The target is a DUF4878 domain-containing protein from Sebaldella: MKKFFLVPLLLIYINCSSAAVNYTTENKALLGETIAELRQTAVNNQYEELEKYFLPTFKNNIVLKYLKQYDLSKVNIIVSEPSFERNGRAKNVMILNYASESMYFNITWKFVEDEWKIQNVAERK

The starting design is a 66-residue minibinder: MSFVEKVLEYVRKYASGPEERREDGKYVIEFRDRDGDEPVELYLDEDNKRVFIRFEDQTFDIEFDD

Backbone model:
Amino acid sequence: MKKFFLVPLLLIYINCSSAAVNYTTENKALLGETIAELRQTAVNNQYEELEKYFLPTFKNNIVLKYLKQYDLSKVNIIVSEPSFERNGRAKNVMILNYASESMYFNITWKFVEDEWKIQNVAERK
Amino acid sequence: MSFVEKVLEYVRKYASGPEERREDGKYVIEFRDRDGDEPVELYLDEDNKRVFIRFEDQTFDIEFDD
């Protein structure tokens, strides 16, 4: 194979790796449905069922461990409207109200295999 | 099984080839998180069976009872 032939293949490979994600109306609505299901799962204290809404990273499993310390049925979860990005991600804010305290989280969602999963949870200080 | 070995077993569920060192008398485990590719550092408090966890922009301090 000639060297010039390899260069075009590499460029195609790179472009495919960075391809933008286009969302249908149904895929956007699916995030809203996913968030609603997550809220319901949380308020029912179904901690093991919460795992399916998270990408299986070390960080996310630490977050899941942290959540088991709380009675989530006593948490009021307020969610912002998601904003959709062309890179297969969406972002929203979740506010967890527990007793007299509120915690604000920036949530990054990733569209993977026709599902929305949490990629990152970062506490807003 | 030692505390360090228990923590390493847990880490290996999410990352291959964690690096281990001692730093100022503390046992440190370092790896890259799966799917996030985020660097993670664990500082083990063997006496209290606790782990201080540092991610790029946040930290956790947990009791490790696994």
């Amino acid at each position: 194979m000639k060297k010039f032939f390899l260069v075009p293949l590499l460029l195609i490979y790179i472009n495919c790796s960075s391809a933008a994600v286009n969302y249908t109306t149904e895929n956007k609505a699916l995030l809203g449905e996913t968030i609603a299901e997550l809220r319901q799962t949380a308020v029912n204290n179904q901690y093991e069922e919460l795992e399916k809404y998270f990408l299986p990273t070390f960080k996310n499993n630490i977050v899941l461990k942290y959540l088991k310390q709380y009675d989530l049925s006593k948490v009021n979860i307020i969610v912002s409207e998601p904003s959709f990005e062309r890179n297969g991600r969406a972002k929203n804010v979740m506010i967890l109200n527990y007793a007299s305290e509120s915690m604000y989280f920036n949530i990054t969602w990733k569209f993977v295999e026709d599902e929305w999963k949490i990629q990152n949870v970062a506490e807003r200080k | 099984m030692s505390f360090v070995e228990k923590v390493l077993e847990y880490v290996r569920k999410y990352a291959s080839g964690p690096e281990e060192r001692r730093e100022d008398g503390k046992y440190v485990i370092e790896f890259r998180d799966r799917d996030g590719d985020e660097p993670v550092e664990l500082y083990l408090d063997e006496d209290n069976k606790r782990v201080f966890i540092r991610f790029e922009d946040q930290t956790f301090d947990i009791e490790f009872d696994d």

The site centres on a helical stretch of the target bearing F58, K59, I62 and Y66, beside a strand running through N120 to E123. Binder residues Y10, Y14, F31, V40, L42, I53 and F55 surround target F58. Binder E38 and D57 form salt bridges with target K59, while binder F60 lies against target I62 and Y66.

All structures and outcomes here are computed predictions, not measurements. Each step makes substitutions in the best binder so far, called the parent sequence.

Y10D/R34I/D35H/F60Y appears detrimental to predicted binding. Replacing the Y10 ring with a short carboxylate removes contact with target F58 and K65, and Y60 meets target K59 instead of I62 and Y66. H35 reaches target P56, but the lost hydrophobic contact plausibly matters more.

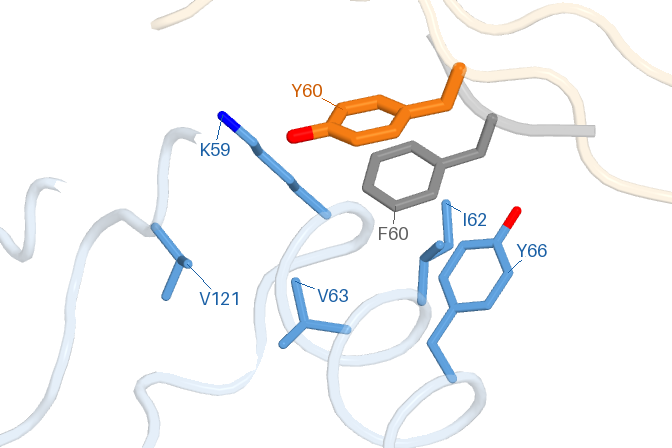
F60Y near target K59, I62 and Y66, with the old side chain gray, the new one orange and target residues blue. These views use one predicted model apiece and draw its polar contacts as dashes; some don't hold up in repeat predictions, and the text doesn't count them.

For the D33E variant, the predicted strength of binding grows. The longer acid, on strand 2, still touches target T57 and F58 and hydrogen bonds to the F58 backbone, but gives up the bond to the target K59 backbone. The contacts do not readily explain the gain. D33E enters the parent sequence.

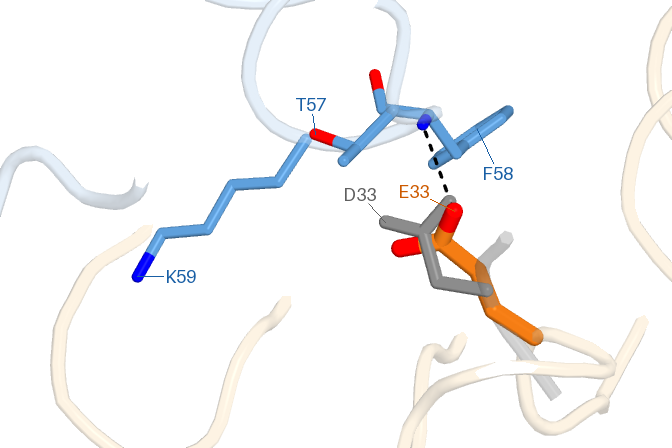
D33E beside target T57, F58 and K59.

With Y14H/E38D/F55Y/E63D, the binder's modelled hold on the target loosens greatly. No reliable bound arrangement emerges. In the parent sequence, Y14 hydrogen bonds to target N61, E38 pairs with target K59, and F55 touches target F58, K59 and I62, so several interactions are at risk together.

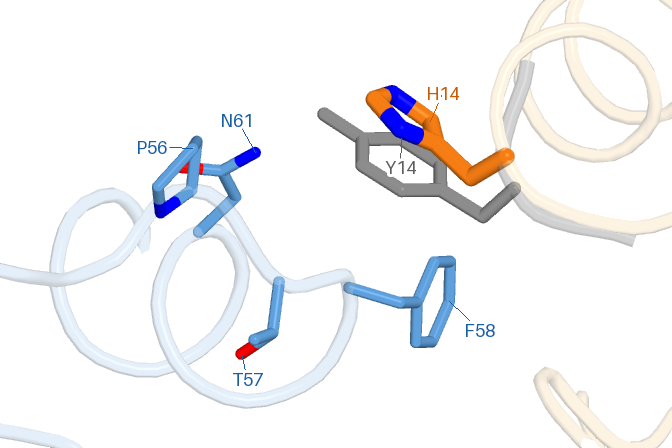
Y14H overlaid on the parent pose, near target T57, F58 and N61.

Judged against the parent sequence, F60I confers greatly diminished predicted binding. From strand 5, phenylalanine spans target I62, V63 and Y66, whereas isoleucine reaches only I62. Hydrophobicity alone seems insufficient, and the patch probably needs the breadth of a ring.

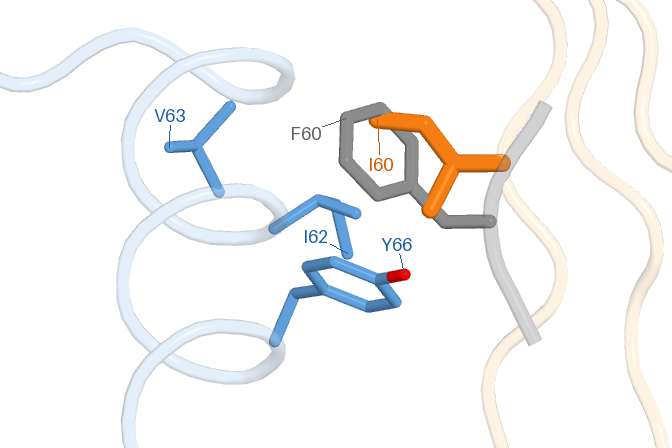
F60I facing target I62, V63 and Y66.

F64L probably impairs binding, according to the prediction. This loop residue goes from grazing target K65 to contacting target F58 as the binder shifts. Binder Y10 loses target K65 and binder F55 loses target F58, so the new contact may cost more than it brings.

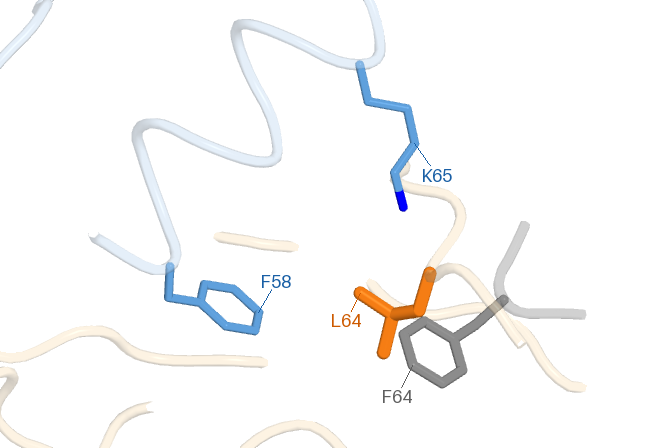
F64L near target F58 and K65, with the old binder overlaid on the new pose.

With Y14N/E33V/E38D/D57R in place, computed binding is far weaker than for the parent sequence, and the binder's placement is uncertain. Valine cannot make the side-chain hydrogen bond that E33 offers target F58. Arginine at 57 also puts a positive charge where an acid paired with target K59. Either could contribute.

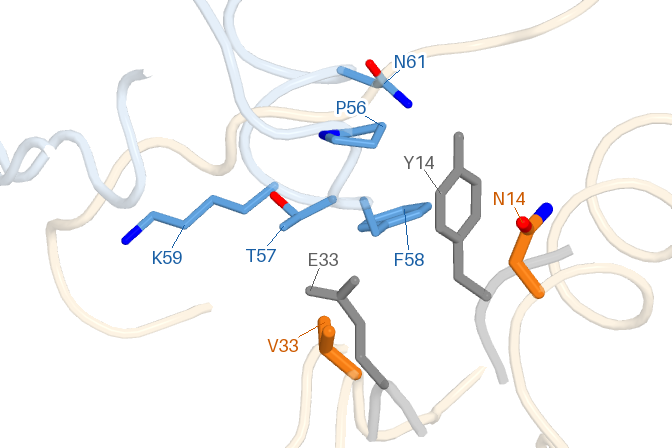
Y14N and E33V overlaid on the parent pose, near target F58, K59 and N61.

K26R/Y27T/E33D/F60Y appears inconsequential for predicted binding and is not kept. D33 regains its bond to the target K59 backbone, Y60 covers target I62 and Y66, and positions 26 and 27 make no lasting contact. Undoing D33E has no net cost here, perhaps because the other substitutions compensate.

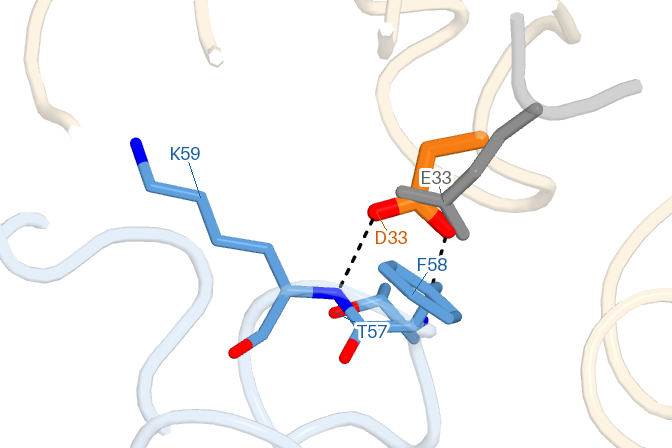
E33D beside target T57, F58 and K59.

For the Y14S/E33Y/V40Y/D61L variant, the expected strength of binding shrinks sharply, with no dependable pose. Binder positions 14, 33 and 40 all border target F58 in the parent sequence. Removing a ring from one side while adding bulky rings elsewhere plausibly deforms that pocket.

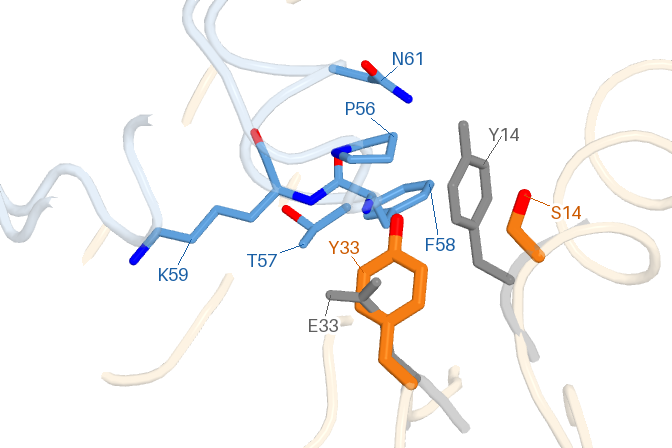
E33Y and Y14S overlaid on the parent pose, around target T57, F58 and N61.

With F60M, the binder's predicted hold loosens. Methionine keeps target I62 but loses V63 and Y66, as isoleucine does. Its length and flexibility may account for the smaller penalty, yet neither side chain replaces the flat aromatic surface.

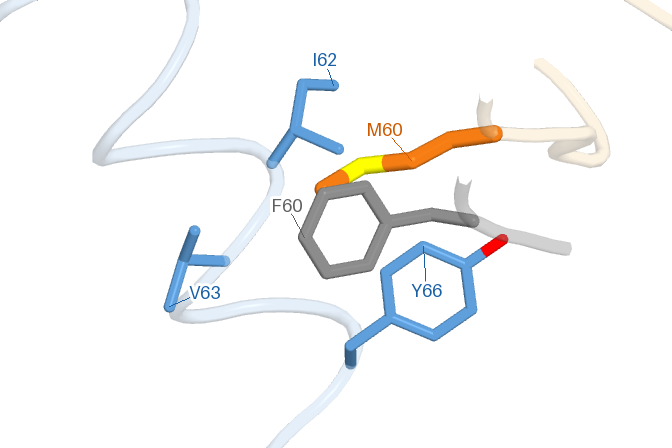
F60M facing target I62, V63 and Y66.

Judged against the parent sequence, F31L/E33H/D57E confers much diminished modelled binding. The complex is too uncertain to read new contacts from. L31 offers less surface to target F58, H33 removes the acid bonded to that residue's backbone, and E57 lengthens a partner of target K59. Their effects cannot be separated.

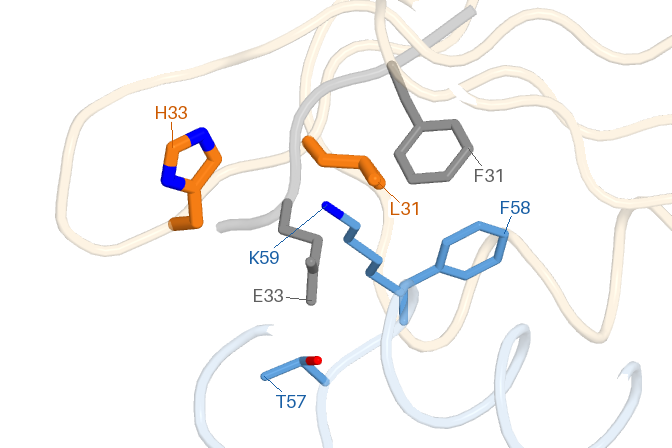
E33H and F31L overlaid on the parent pose, near target T57, F58 and K59.

K6R/R32F/Q58S is predicted to improve binding greatly. Neither R6 nor F32 steadily touches the target. S58 keeps a hydrogen bond to target K59, while neighbouring binder D57 gains a hydrogen bond to target N120, contact with A122 and a backbone-to-backbone bond with E123. The smaller serine may let this loop approach the target strand, although it is not tested alone. All three substitutions are carried forward.

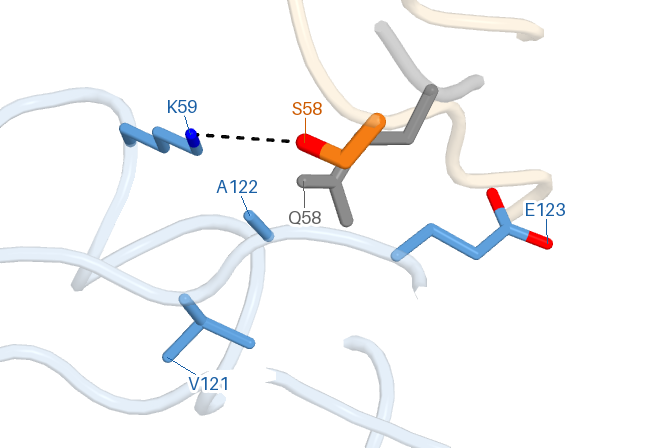
Q58S near target K59, V121, A122 and E123.

With I62V in place, predicted binding is about the same as for the parent sequence. The shorter strand 5 side chain loses target Q69 but retains K65 and Y66, which seems to be enough. The parent sequence keeps isoleucine.

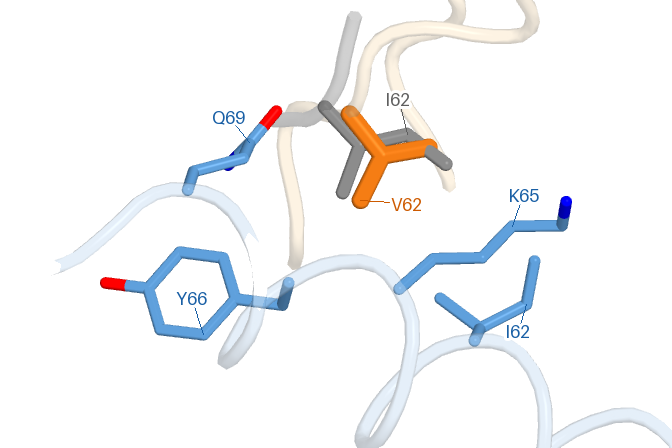
Binder I62V beside target I62, K65, Y66 and Q69.

E33T/F55Y/F60D appears highly detrimental to computed binding, leaving no trustworthy pose. Aspartate at 60 offers a charge to the hydrophobic patch of target I62, V63 and Y66. Y55 adds a hydroxyl near target F58 and I62, and T33 may be too short to reach the target backbone.

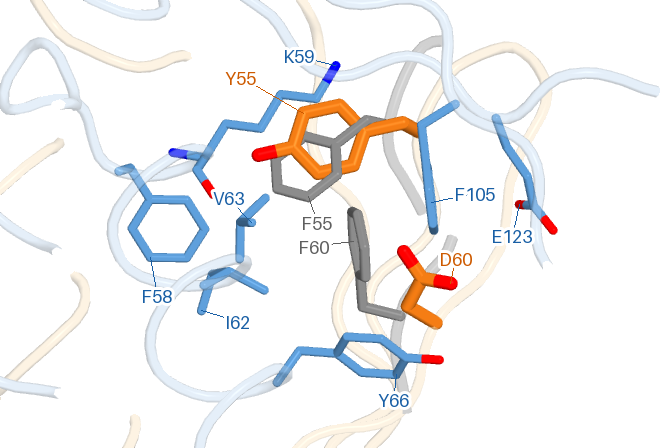
F60D and F55Y overlaid on the parent pose, near target F58, I62, V63 and Y66.

For the Y10D/Y14K/R50I/F55D variant, predicted binding strength falls steeply, and the binder cannot be placed reliably. Aromatic residues around target F58 become charged ones, probably dismantling its pocket. Isoleucine also cannot reproduce the hydrogen bond from binder R50 to target Q69.

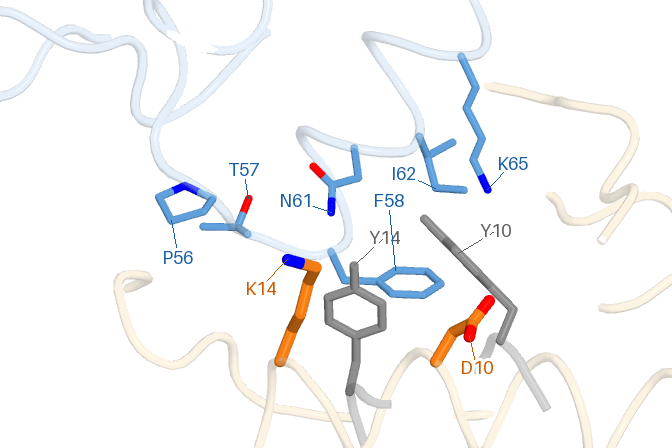
Y14K and Y10D near target F58, N61 and K65.

With R54V, the modelled hold is essentially unchanged, and the parent sequence stays. Neither side chain makes lasting target contact. Side chains alternate faces along a strand, so position 54 likely points away while its neighbours I53 and F55 face the target.

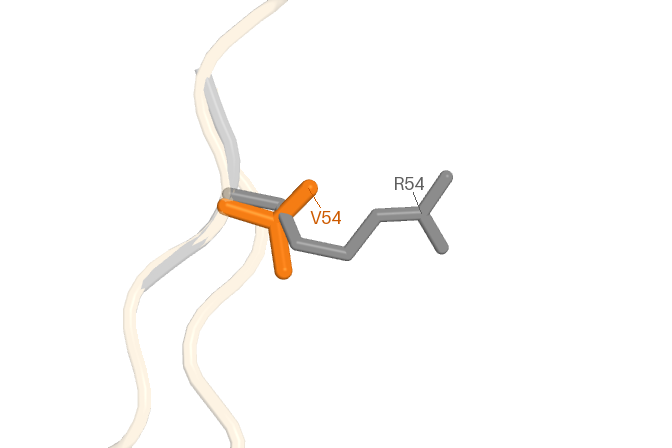
R54V, with no target residue close enough to draw.

Judged against the parent sequence, E38D/F55W/F60H/E63V confers far poorer predicted binding. The binder shifts, and W55 bonds to the target V121 backbone but leaves target F58. H60 no longer engages the hydrophobic patch, and the acids at 38 and 57 lose their salt bridges to target K59. A new bridge from binder D35 to target K110 evidently does not compensate.

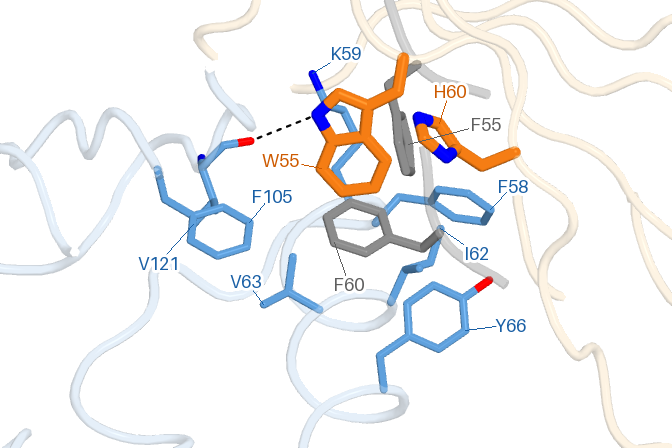
F55W and F60H near target F58, K59, I62, Y66 and V121.

G17E/K26R/G36L/I53A probably improves binding, as modelled. Leucine gives loop position 36 a contact with target T57 that glycine lacks, while A53 only brushes target I62. E17 and R26 make no steady contact. The added loop contact is a plausible cause, though not an isolated one, and all four substitutions join the parent sequence.

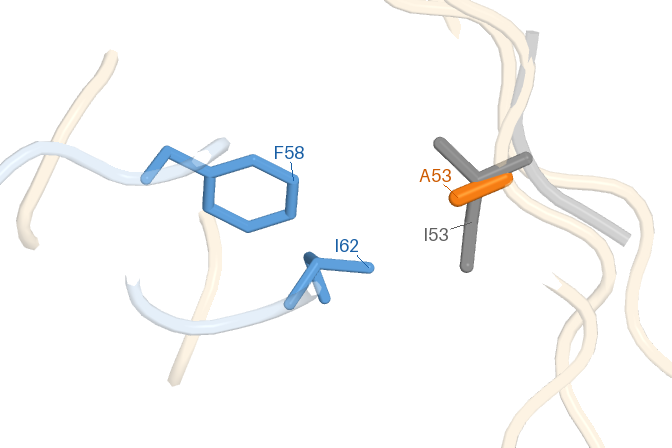
I53A beside target F58 and I62.

With T59S/F60Y/E63P in place, expected binding is about the same, and the parent sequence is retained. Y60 covers target I62, V63 and Y66 as phenylalanine does. S59 loses a backbone hydrogen bond to target E123, and P63, lacking an amide hydrogen, rests against target Q69 instead of bonding to it.

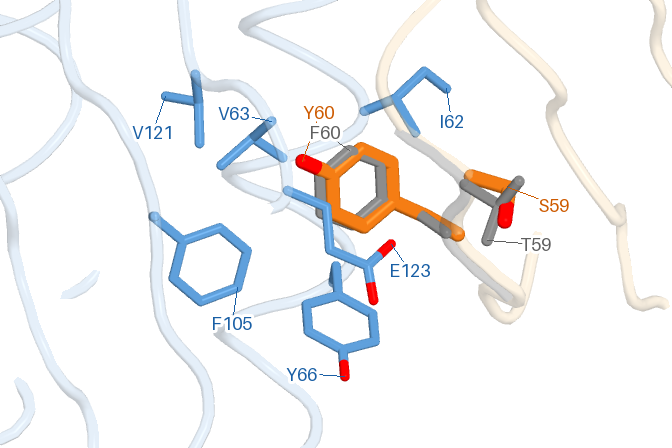
F60Y and T59S near target I62, V63, Y66 and E123.

The best design overall carries K6R/G17E/K26R/R32F/D33E/G36L/I53A/Q58S. It has a confidently modelled interface and is predicted to bind far better than the start: MSFVERVLEYVRKYASEPEERREDGRYVIEFFERDLDEPVELYLDEDNKRVFARFEDSTFDIEFDD

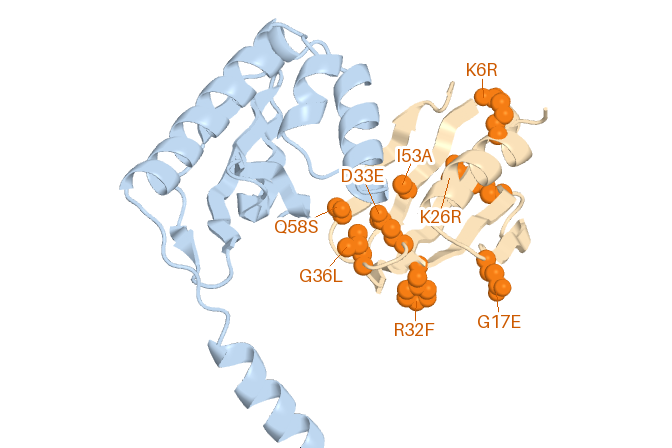
The final complex, with the target pale blue, the binder pale orange and side chains that differ from the start as orange spheres.

The predictions favor a binder that encloses target F58 with aromatic residues at 10, 14, 31 and 55 and aliphatic ones at 11, 40 and 42. They favor glutamate at 33 to meet the target F58 backbone, and acids at 38 and 57 to pair with target K59. The clearest preference is a broad ring at 60 across target I62, V63 and Y66: phenylalanine, or tyrosine in some combinations. Serine at 58, with D57 against the target strand, and leucine at 36, against target T57, belong to favored combinations, though neither is tested alone.

Binder position 54 tolerates valine, as does 62. The predictions disfavor isoleucine or methionine at 60 and leucine at 64, along with combinations that strip rings from the pocket around target F58, add charge to it or disturb the acids beside target K59.